# Reviewing a minibinder against RegX3

The binder covers a largely helical surface of the bacterial sensory transduction protein RegX3. One part is a hydrophobic patch of alanine, leucine and isoleucine side chains. The other is rich in arginine and includes a phenylalanine, an aspartate and a neighbouring strand and loop.

Target sequence: MRVLLVAHDESIAEPLVGGLADYGIVAEHVTTGAAALAARPADLVLLDAGLPDLDGLDVRRRTGDTPLIMLTAPGDDAHRILGTALGADDYLPKPVSVRDVVDRMRAVGGRPGRSTATPVRACGPLTIDLGTREVRVHKIPVSLSPKEYDLLALLAEAPGAVVDRRRILQTVWGPEFAGPGRTLDFHVASLRRKLGDPAWIENRRGVGFRLTAPA

Starting binder, 71 residues: SRYERLRREALRLIREARRRARREGDELVLEAMDHIQDLVEYAGRYMSREDAEEFLEIIIKALRILLRMLP

Backbone model:
Amino acid sequence: MRVLLVAHDESIAEPLVGGLADYGIVAEHVTTGAAALAARPADLVLLDAGLPDLDGLDVRRRTGDTPLIMLTAPGDDAHRILGTALGADDYLPKPVSVRDVVDRMRAVGGRPGRSTATPVRACGPLTIDLGTREVRVHKIPVSLSPKEYDLLALLAEAPGAVVDRRRILQTVWGPEFAGPGRTLDFHVASLRRKLGDPAWIENRRGVGFRLTAPA
Amino acid sequence: SRYERLRREALRLIREARRRARREGDELVLEAMDHIQDLVEYAGRYMSREDAEEFLEIIIKALRILLRMLP
Repeated sequence: MRVLLVAHDESIAEPLVGGLADYGIVAEHVTTGAAALAARPADLVLLDAGLPDLDGLDVRRRTGDTPLIMLTAPGDDAHRILGTALGADDYLPKPVSVRDVVDRMRAVGGRPGRSTATPVRACGPLTIDLGTREVRVHKIPVSLSPKEYDLLALLAEAPGAVVDRRRILQTVWGPEFAGPGRTLDFHVASLRRKLGDPAWIENRRGVGFRLTAPA
Repeated sequence: SRYERLRREALRLIREARRRARREGDELVLEAMDHIQDLVEYAGRYMSREDAEEFLEIIIKALRILLRMLP
């Protein structure tokens, strides 16, 4: 497996490249968008949100279907909004650990165990196949990012029950999540868009969110 | 009100980004503007006035970053 790290700061690359090699992951580090466009094809792109302007956008255009994870500074909500709107699949706060990258490679690499007995969660016309991570609304497939899927799957554990914001953040982003306070809100908005009806996700102001089937 | 000014500014920047993207045939940016417009609507429907203003300020910052990248 190959990872392309596009980051201006060379000091984060050496320990990451070395650590990924211990997991059998070949990592190439480039410091500009131009070098990223010339690099060998990768299975995952890690893109520093702090890259100036056009180079980052061109990297995104060129990588197309390749999974892309944004590396963001803590509290940089504007770059997170922009990256998600431009189709980033996930983000990681800097400083980035080898373990975080390996975990994201596993999630993006998509090695679900085949299981004929894997449960399907349902809420009205919405179905979630937990084995394949396939989501359907009215039997039509819906394509979700890894975080959008994890959020939906959590809410679907008990449709109609409010899941509080802290539990959502800890379950979907991890117990050490210290990111911006608006991360959950923008993922809810994106999930509502992809499910085709904002009524799927009810906001219980000051508490959390719940999954309900639209009337 | 401050909320209404921020909402108008965000929508103005979305329109400008769409104009540039249509001129260049940039489907990635056009789709991104659809997503960002949904965030603007989310702020108005689901957040308190103060939270909506904060969120819109972040959205405007994101739009200005993007516009600096567009021809």

The binder's second and third helices lie across the hydrophobic patch, which includes target Ala78, Ile81, Leu82, Ala85 and Leu86. They also reach target Phe186, and acidic binder residues pair with target Arg61, Arg182 and Arg193.

All structures and binding outcomes here are computed predictions, with no laboratory measurement behind them. Each variant is made from and compared with the reference, the best design up to that point. Mutations are always in the binder, and target residues are marked as such.

## 1. His35 to Arg, Met69 to Lys

Changing His35 to Arg and Met69 to Lys leaves predicted affinity about level. On helix 2, Arg35 trades the histidine's hydrogen bond to target Arg193 for one to the backbone of target Ala85. On helix 3, Lys69 stays against target Asp53 and shifts from target Leu57 to Leu54. These exchanges may roughly balance, and the starting design remains the reference.

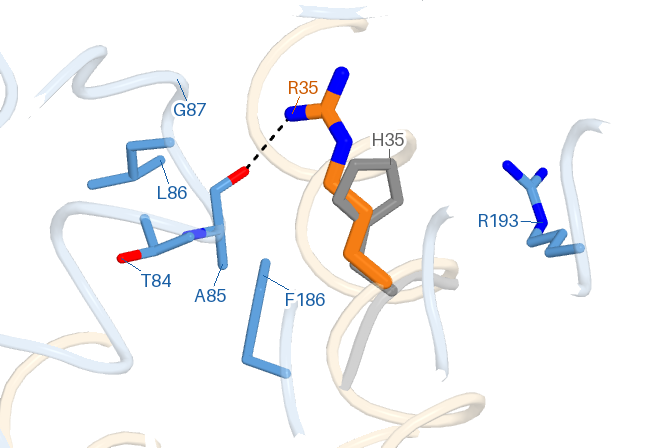
His35 to Arg, with the old side chain gray, the new one orange and target residues, including Ala85 and Arg193, blue. These views use one predicted model apiece and draw its polar contacts as dashes; a bond that most other predictions lack is treated as absent in the text.

## 2. Asp34 to Trp, Leu39 to Phe

With Asp34 to Trp and Leu39 to Phe, predicted affinity hardly moves. Trp34 only grazes target Arg193, as the aspartate does. Phe39 keeps the leucine's contacts with target Ile81 and Phe186 and adds target Thr84 and Ala189, but the extra packing brings no evident benefit. Neither mutation is kept.

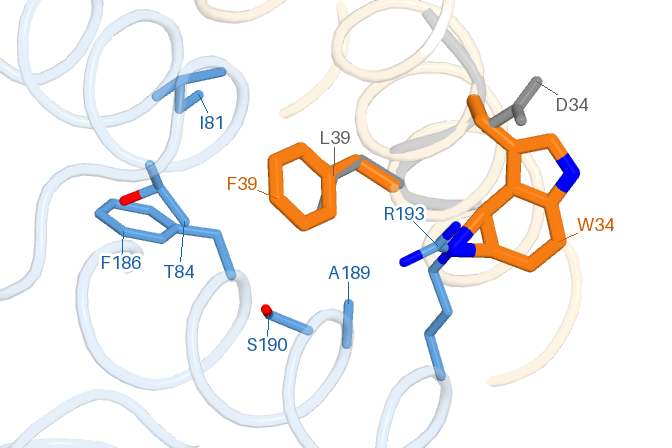
Leu39 to Phe and Asp34 to Trp, with target Ile81, Thr84, Phe186, Ala189 and Arg193.

## 3. Phe55 to Glu, Ile59 to Thr

Phe55 becomes Glu and Ile59 becomes Thr, and predicted affinity falls. Phe55 rests against target Arg182 and Phe186, whereas the glutamate keeps only the arginine. Position 59 merely brushes target Ile81 in either form. Lost aromatic packing is a likely cause, although the threonine could also contribute. The reference stands.

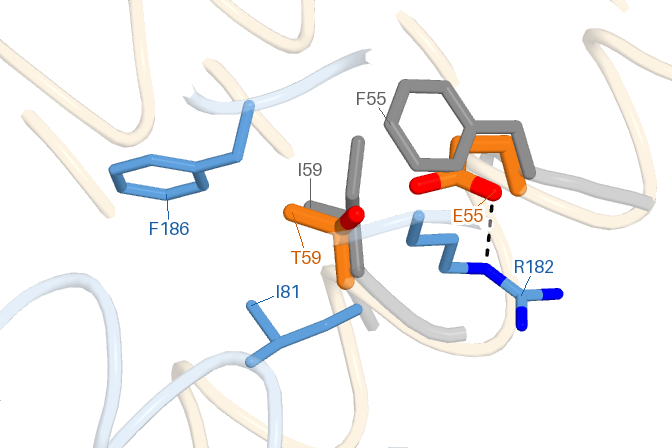
Phe55 to Glu and Ile59 to Thr beside target Ile81, Arg182 and Phe186.

## 4. Lys61 to Leu, Ile65 to Asn

For Lys61 to Leu with Ile65 to Asn, predicted affinity falls. Leu61 touches target Ala78 just as the lysine does. Ile65 sits against target His79 and Leu82, while Asn65 scarcely reaches the leucine, suggesting that a polar amide suits this patch poorly. Both mutations are dropped.

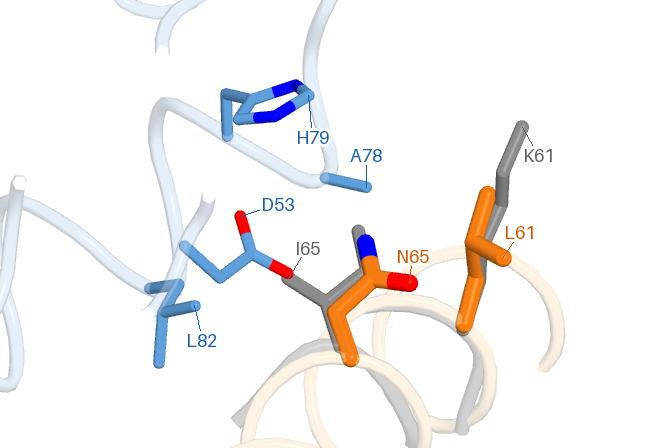
Ile65 to Asn and Lys61 to Leu near target Ala78, His79 and Leu82.

## 5. His35 to Arg, Asp38 to Glu

When His35 to Arg is paired with Asp38 to Glu, predicted affinity rises. Arg35 adds packing against target Phe186, though it brings its positive charge near target Arg193. Glu38 preserves the salt bridge to that arginine and may offset the repulsion. Since Arg35 brings no gain in variant 1, the benefit may depend on its partner. This variant becomes the reference.

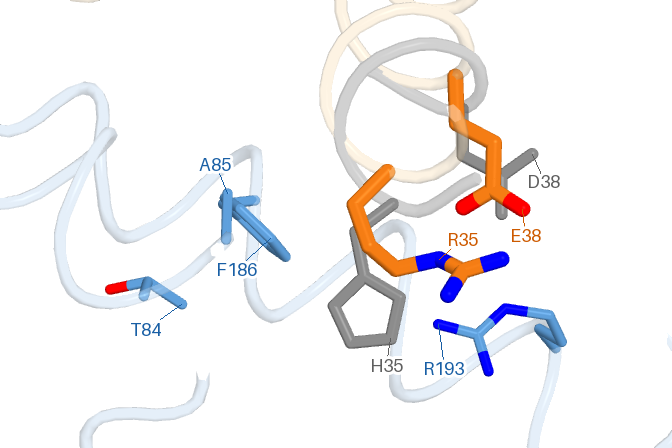
His35 to Arg and Asp38 to Glu with target Thr84, Ala85, Phe186 and Arg193.

## 6. Leu28 to Arg, Met69 to Arg

Mutating Leu28 to Arg and Met69 to Arg leaves predicted affinity essentially unchanged. Position 28 gives up packing against target Arg60 and Leu86 for a salt bridge with target Asp58. Position 69 leaves target Asp53 and Leu57, meets target Leu54 and hydrogen bonds to the backbone of target Ala49 and Leu51. The polar contacts seem only to replace what is lost, and the reference stays.

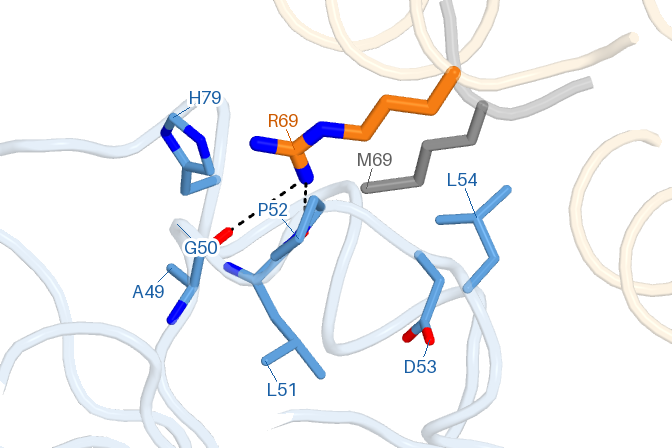
Met69 to Arg among target Ala49, Leu51, Asp53 and Leu54.

## 7. Tyr42 to Phe, Ile58 to Leu

This variant carries Tyr42 to Phe and Ile58 to Leu, and its predicted affinity falls. Without the hydroxyl, position 42 loses hydrogen bonds to target Asp185 and Asn203, along with packing against target Val188 and Ala189. Leu58 retains target Asp77 but loses target Ala78 and Arg182. Either conservative mutation could be responsible, and neither is carried forward.

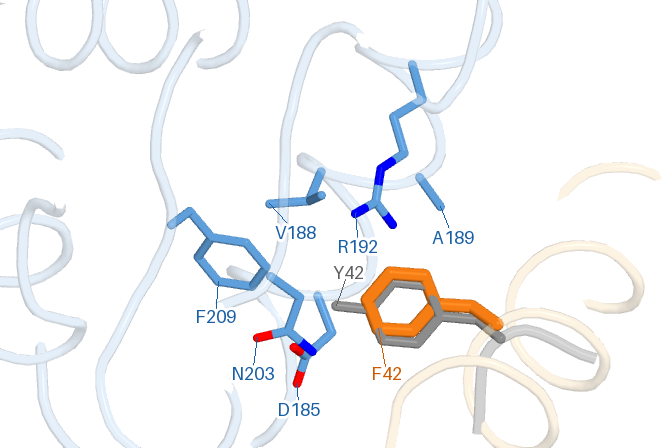
Tyr42 to Phe facing target Asp185, Val188, Ala189 and Asn203.

## 8. Arg45 to Tyr, Ala62 to Val

After Arg45 to Tyr and Ala62 to Val, predicted affinity falls. Position 45 loses its backbone hydrogen bond with target Arg205. Val62 extends the alanine's contact with target Ala78 to target Ile81 and Leu82, while binder Tyr42 loses its hydrogen bond to target Asp185. The polar losses may outweigh the added packing. The reference is unchanged.

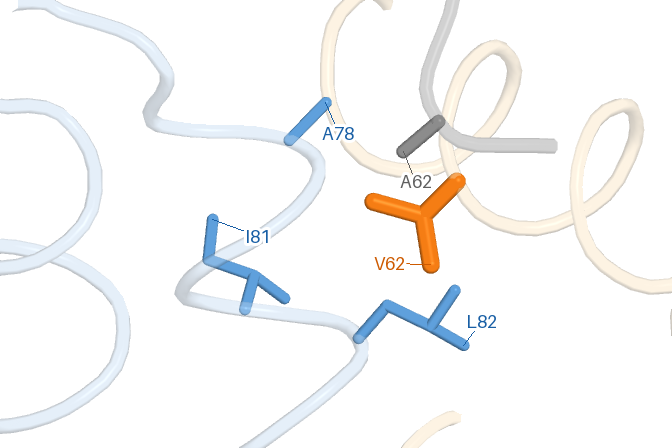
Ala62 to Val beside target Ala78, Ile81 and Leu82.

## 9. Val29 to Ala, Ile65 to Glu

With Val29 to Ala and Ile65 to Glu, predicted affinity falls sharply. Position 29 has only a glancing contact with target Arg61 to lose. Glu65 gives up target His79 and Leu82, and binder Leu28 and Ala32 both come away from target Leu86. Placing a charge at the hydrophobic patch is the likelier cause, and the variant is set aside.

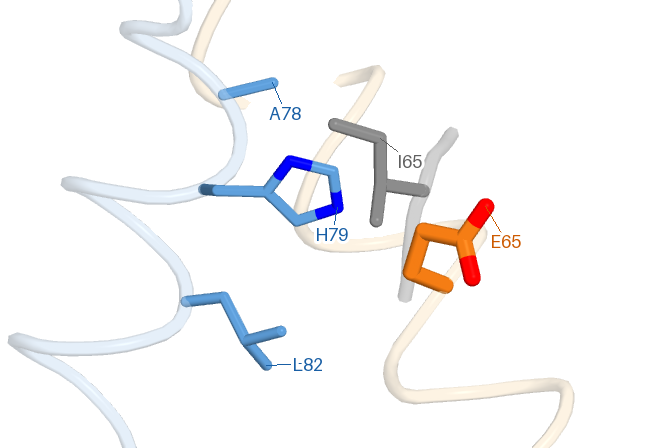
Ile65 to Glu with target Ala78, His79 and Leu82.

## 10. Tyr42 to Asp, Met47 to Leu

Combining Tyr42 to Asp with Met47 to Leu makes predicted affinity fall. Neither new side chain holds a lasting contact. The tyrosine's hydrogen bonds and packing disappear, as does the methionine's contact with target Arg182 and Asp185. Both replacements may be too short to reach the surface, and neither is kept.

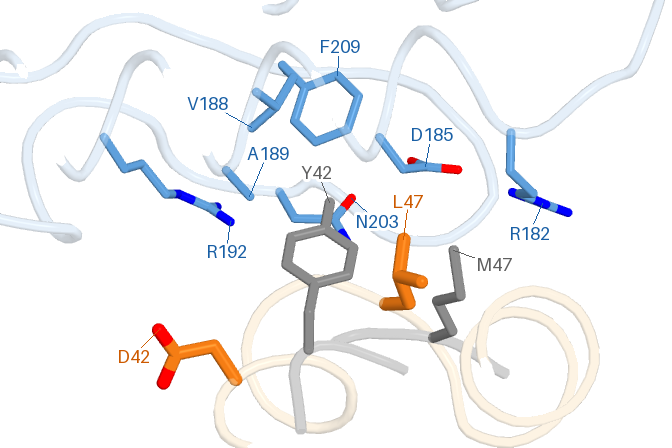
Tyr42 to Asp and Met47 to Leu near target Arg182, Asp185, Ala189 and Asn203.

## 11. Leu39 to Gly, Tyr42 to Glu

Leu39 becomes Gly and Tyr42 becomes Glu, and predicted affinity rises. Glu42 gives up the tyrosine's hydrogen bonds but stays against target Ala189 and forms a salt bridge with target Arg192, which the shorter Asp42 does not make.

Gly39 loses the leucine's contact with target Phe186, and binder Ile36 and Phe55 now meet that ring. Glycine usually destabilizes a helix, so the salt bridge, the repacking or both presumably compensate. The pair goes forward as the new reference.

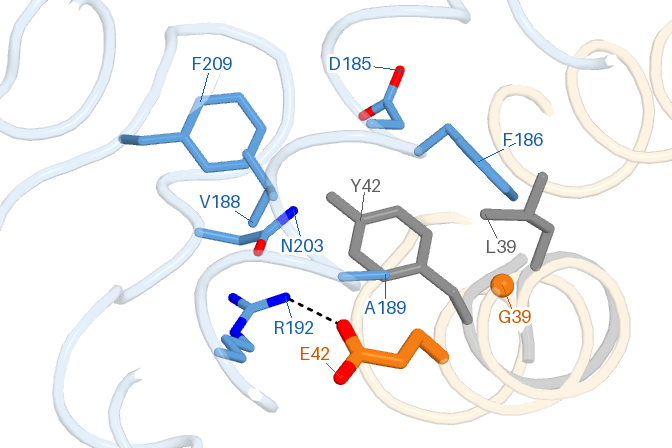
Tyr42 to Glu and Leu39 to Gly with target Asp185, Phe186, Ala189 and Arg192.

## 12. Ala32 to Tyr, Ile65 to Gln

On changing Ala32 to Tyr and Ile65 to Gln, predicted affinity falls steeply. The variant cannot be placed reliably on the target, so its contacts offer no explanation. In the reference, Ala32 lies against target Ala85 and Leu86, where a tyrosine may not fit, and Ile65 supplies nonpolar packing that glutamine may not replace. Both mutations are discarded.

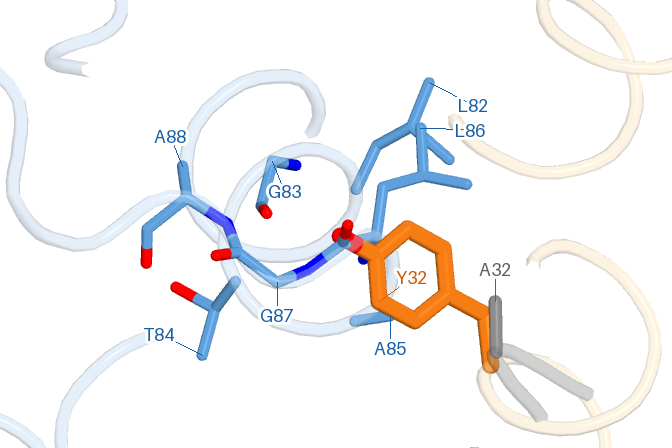
Ala32 to Tyr, overlaid on the reference's pose, with target Leu82, Ala85 and Leu86.

## 13. Asp26 to Trp, Asp51 to Gln

Under Asp26 to Trp and Asp51 to Gln, predicted affinity falls. Trp26 loses the aspartate's salt bridge to target Arg61 and finds no stable partner. Gln51 only skims target Arg182, with which Asp51 forms a salt bridge. Lost charge pairing plausibly explains the result, though the two sites cannot be separated. The reference keeps both aspartates.

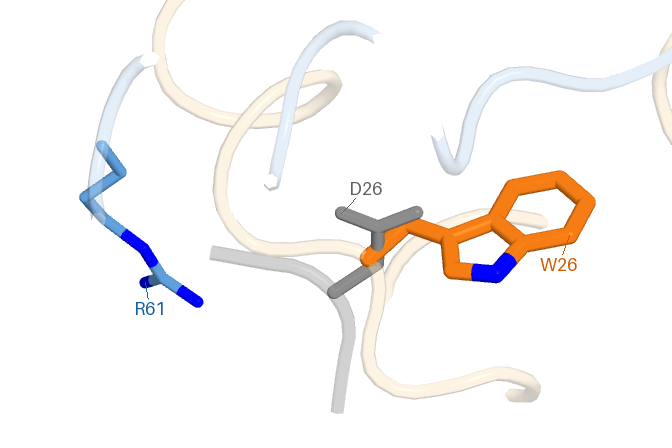
Asp26 to Trp beside target Arg61.

## 14. Ile36 to Met, Glu38 to Asp

With Ile36 to Met and Glu38 to Asp, predicted affinity rises. Met36 keeps target Phe186 and exchanges target Ala85 for Ile81 and Leu82, so its long, flexible side chain spans both parts of the site. Asp38, the starting residue, still forms the salt bridge with target Arg193. The methionine looks the likelier contributor, but it is not tested alone. This variant becomes the reference.

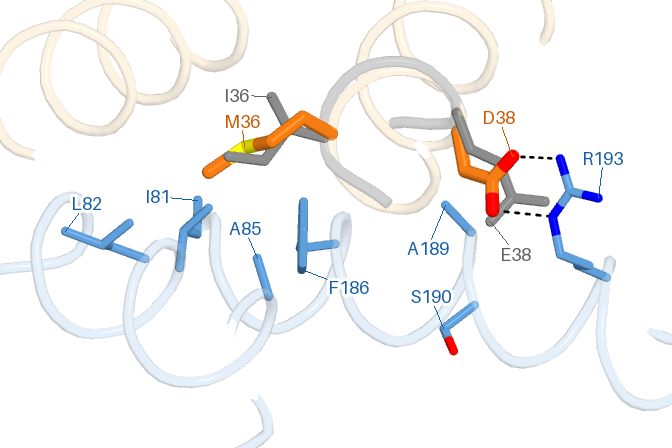
Ile36 to Met and Glu38 to Asp with target Ile81, Leu82, Phe186 and Arg193.

## 15. Arg35 to Val, Met47 to Arg

When Arg35 to Val joins Met47 to Arg, predicted affinity falls by a wide margin. Val35 still touches target Ala85 and Phe186 but loses the hydrogen bond to the alanine's backbone. Arg47 leaves target Arg182 and Asp185 and sits near the like charge of target Arg205. Binder Arg45 also approaches target Arg192, while binder Tyr46 loses its contacts with target Arg192 and Asn203. Repulsion and lost hydrogen bonds may both matter, and the reference stands.

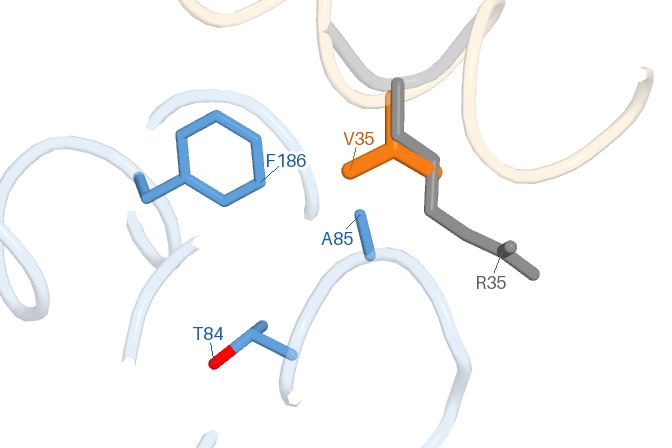
Arg35 to Val near target Thr84, Ala85 and Phe186.

## The resulting design

Variant 14 is the best overall, with a confidently modelled interface and predicted affinity far above that of the start. Its net mutations are His35 to Arg, Ile36 to Met, Leu39 to Gly and Tyr42 to Glu, all on helix 2.

Final binder: SRYERLRREALRLIREARRRARREGDELVLEAMDRMQDGVEEAGRYMSREDAEEFLEIIIKALRILLRMLP

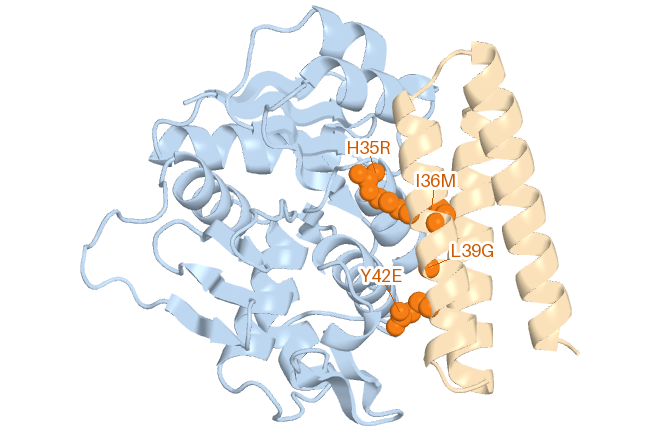
The whole final complex, with the target pale blue, the binder pale orange and side chains that differ from the start as orange spheres.

## What RegX3 wants from a binder

Because mutations come in pairs, preferences at single positions are inferences. Over the hydrophobic patch and target Phe186, the predictions favor nonpolar binder side chains: a small Ala32, a flexible Met36, an aromatic Phe55, and Ile58 and Ile65. The evidence is most consistent at position 65, where Asn, Glu and Gln each accompany a fall in predicted affinity. Position 39 needs no bulk when Glu42 is present, and position 69 tolerates Lys or Arg.

Opposite the target's arginines, the predictions favor acids that can reach them: Asp26 for target Arg61, Asp51 and Glu54 for target Arg182, Glu42 for target Arg192, and Asp or Glu at position 38 for target Arg193. Binder Arg35 and Tyr46 add hydrogen bonds involving backbone, and Met47 adds packing. The predictions argue against polar residues at binder positions 55 and 65, bulk at 32, Phe or Asp at 42, a positive charge at 47, and removing the acids at 26 and 51 together.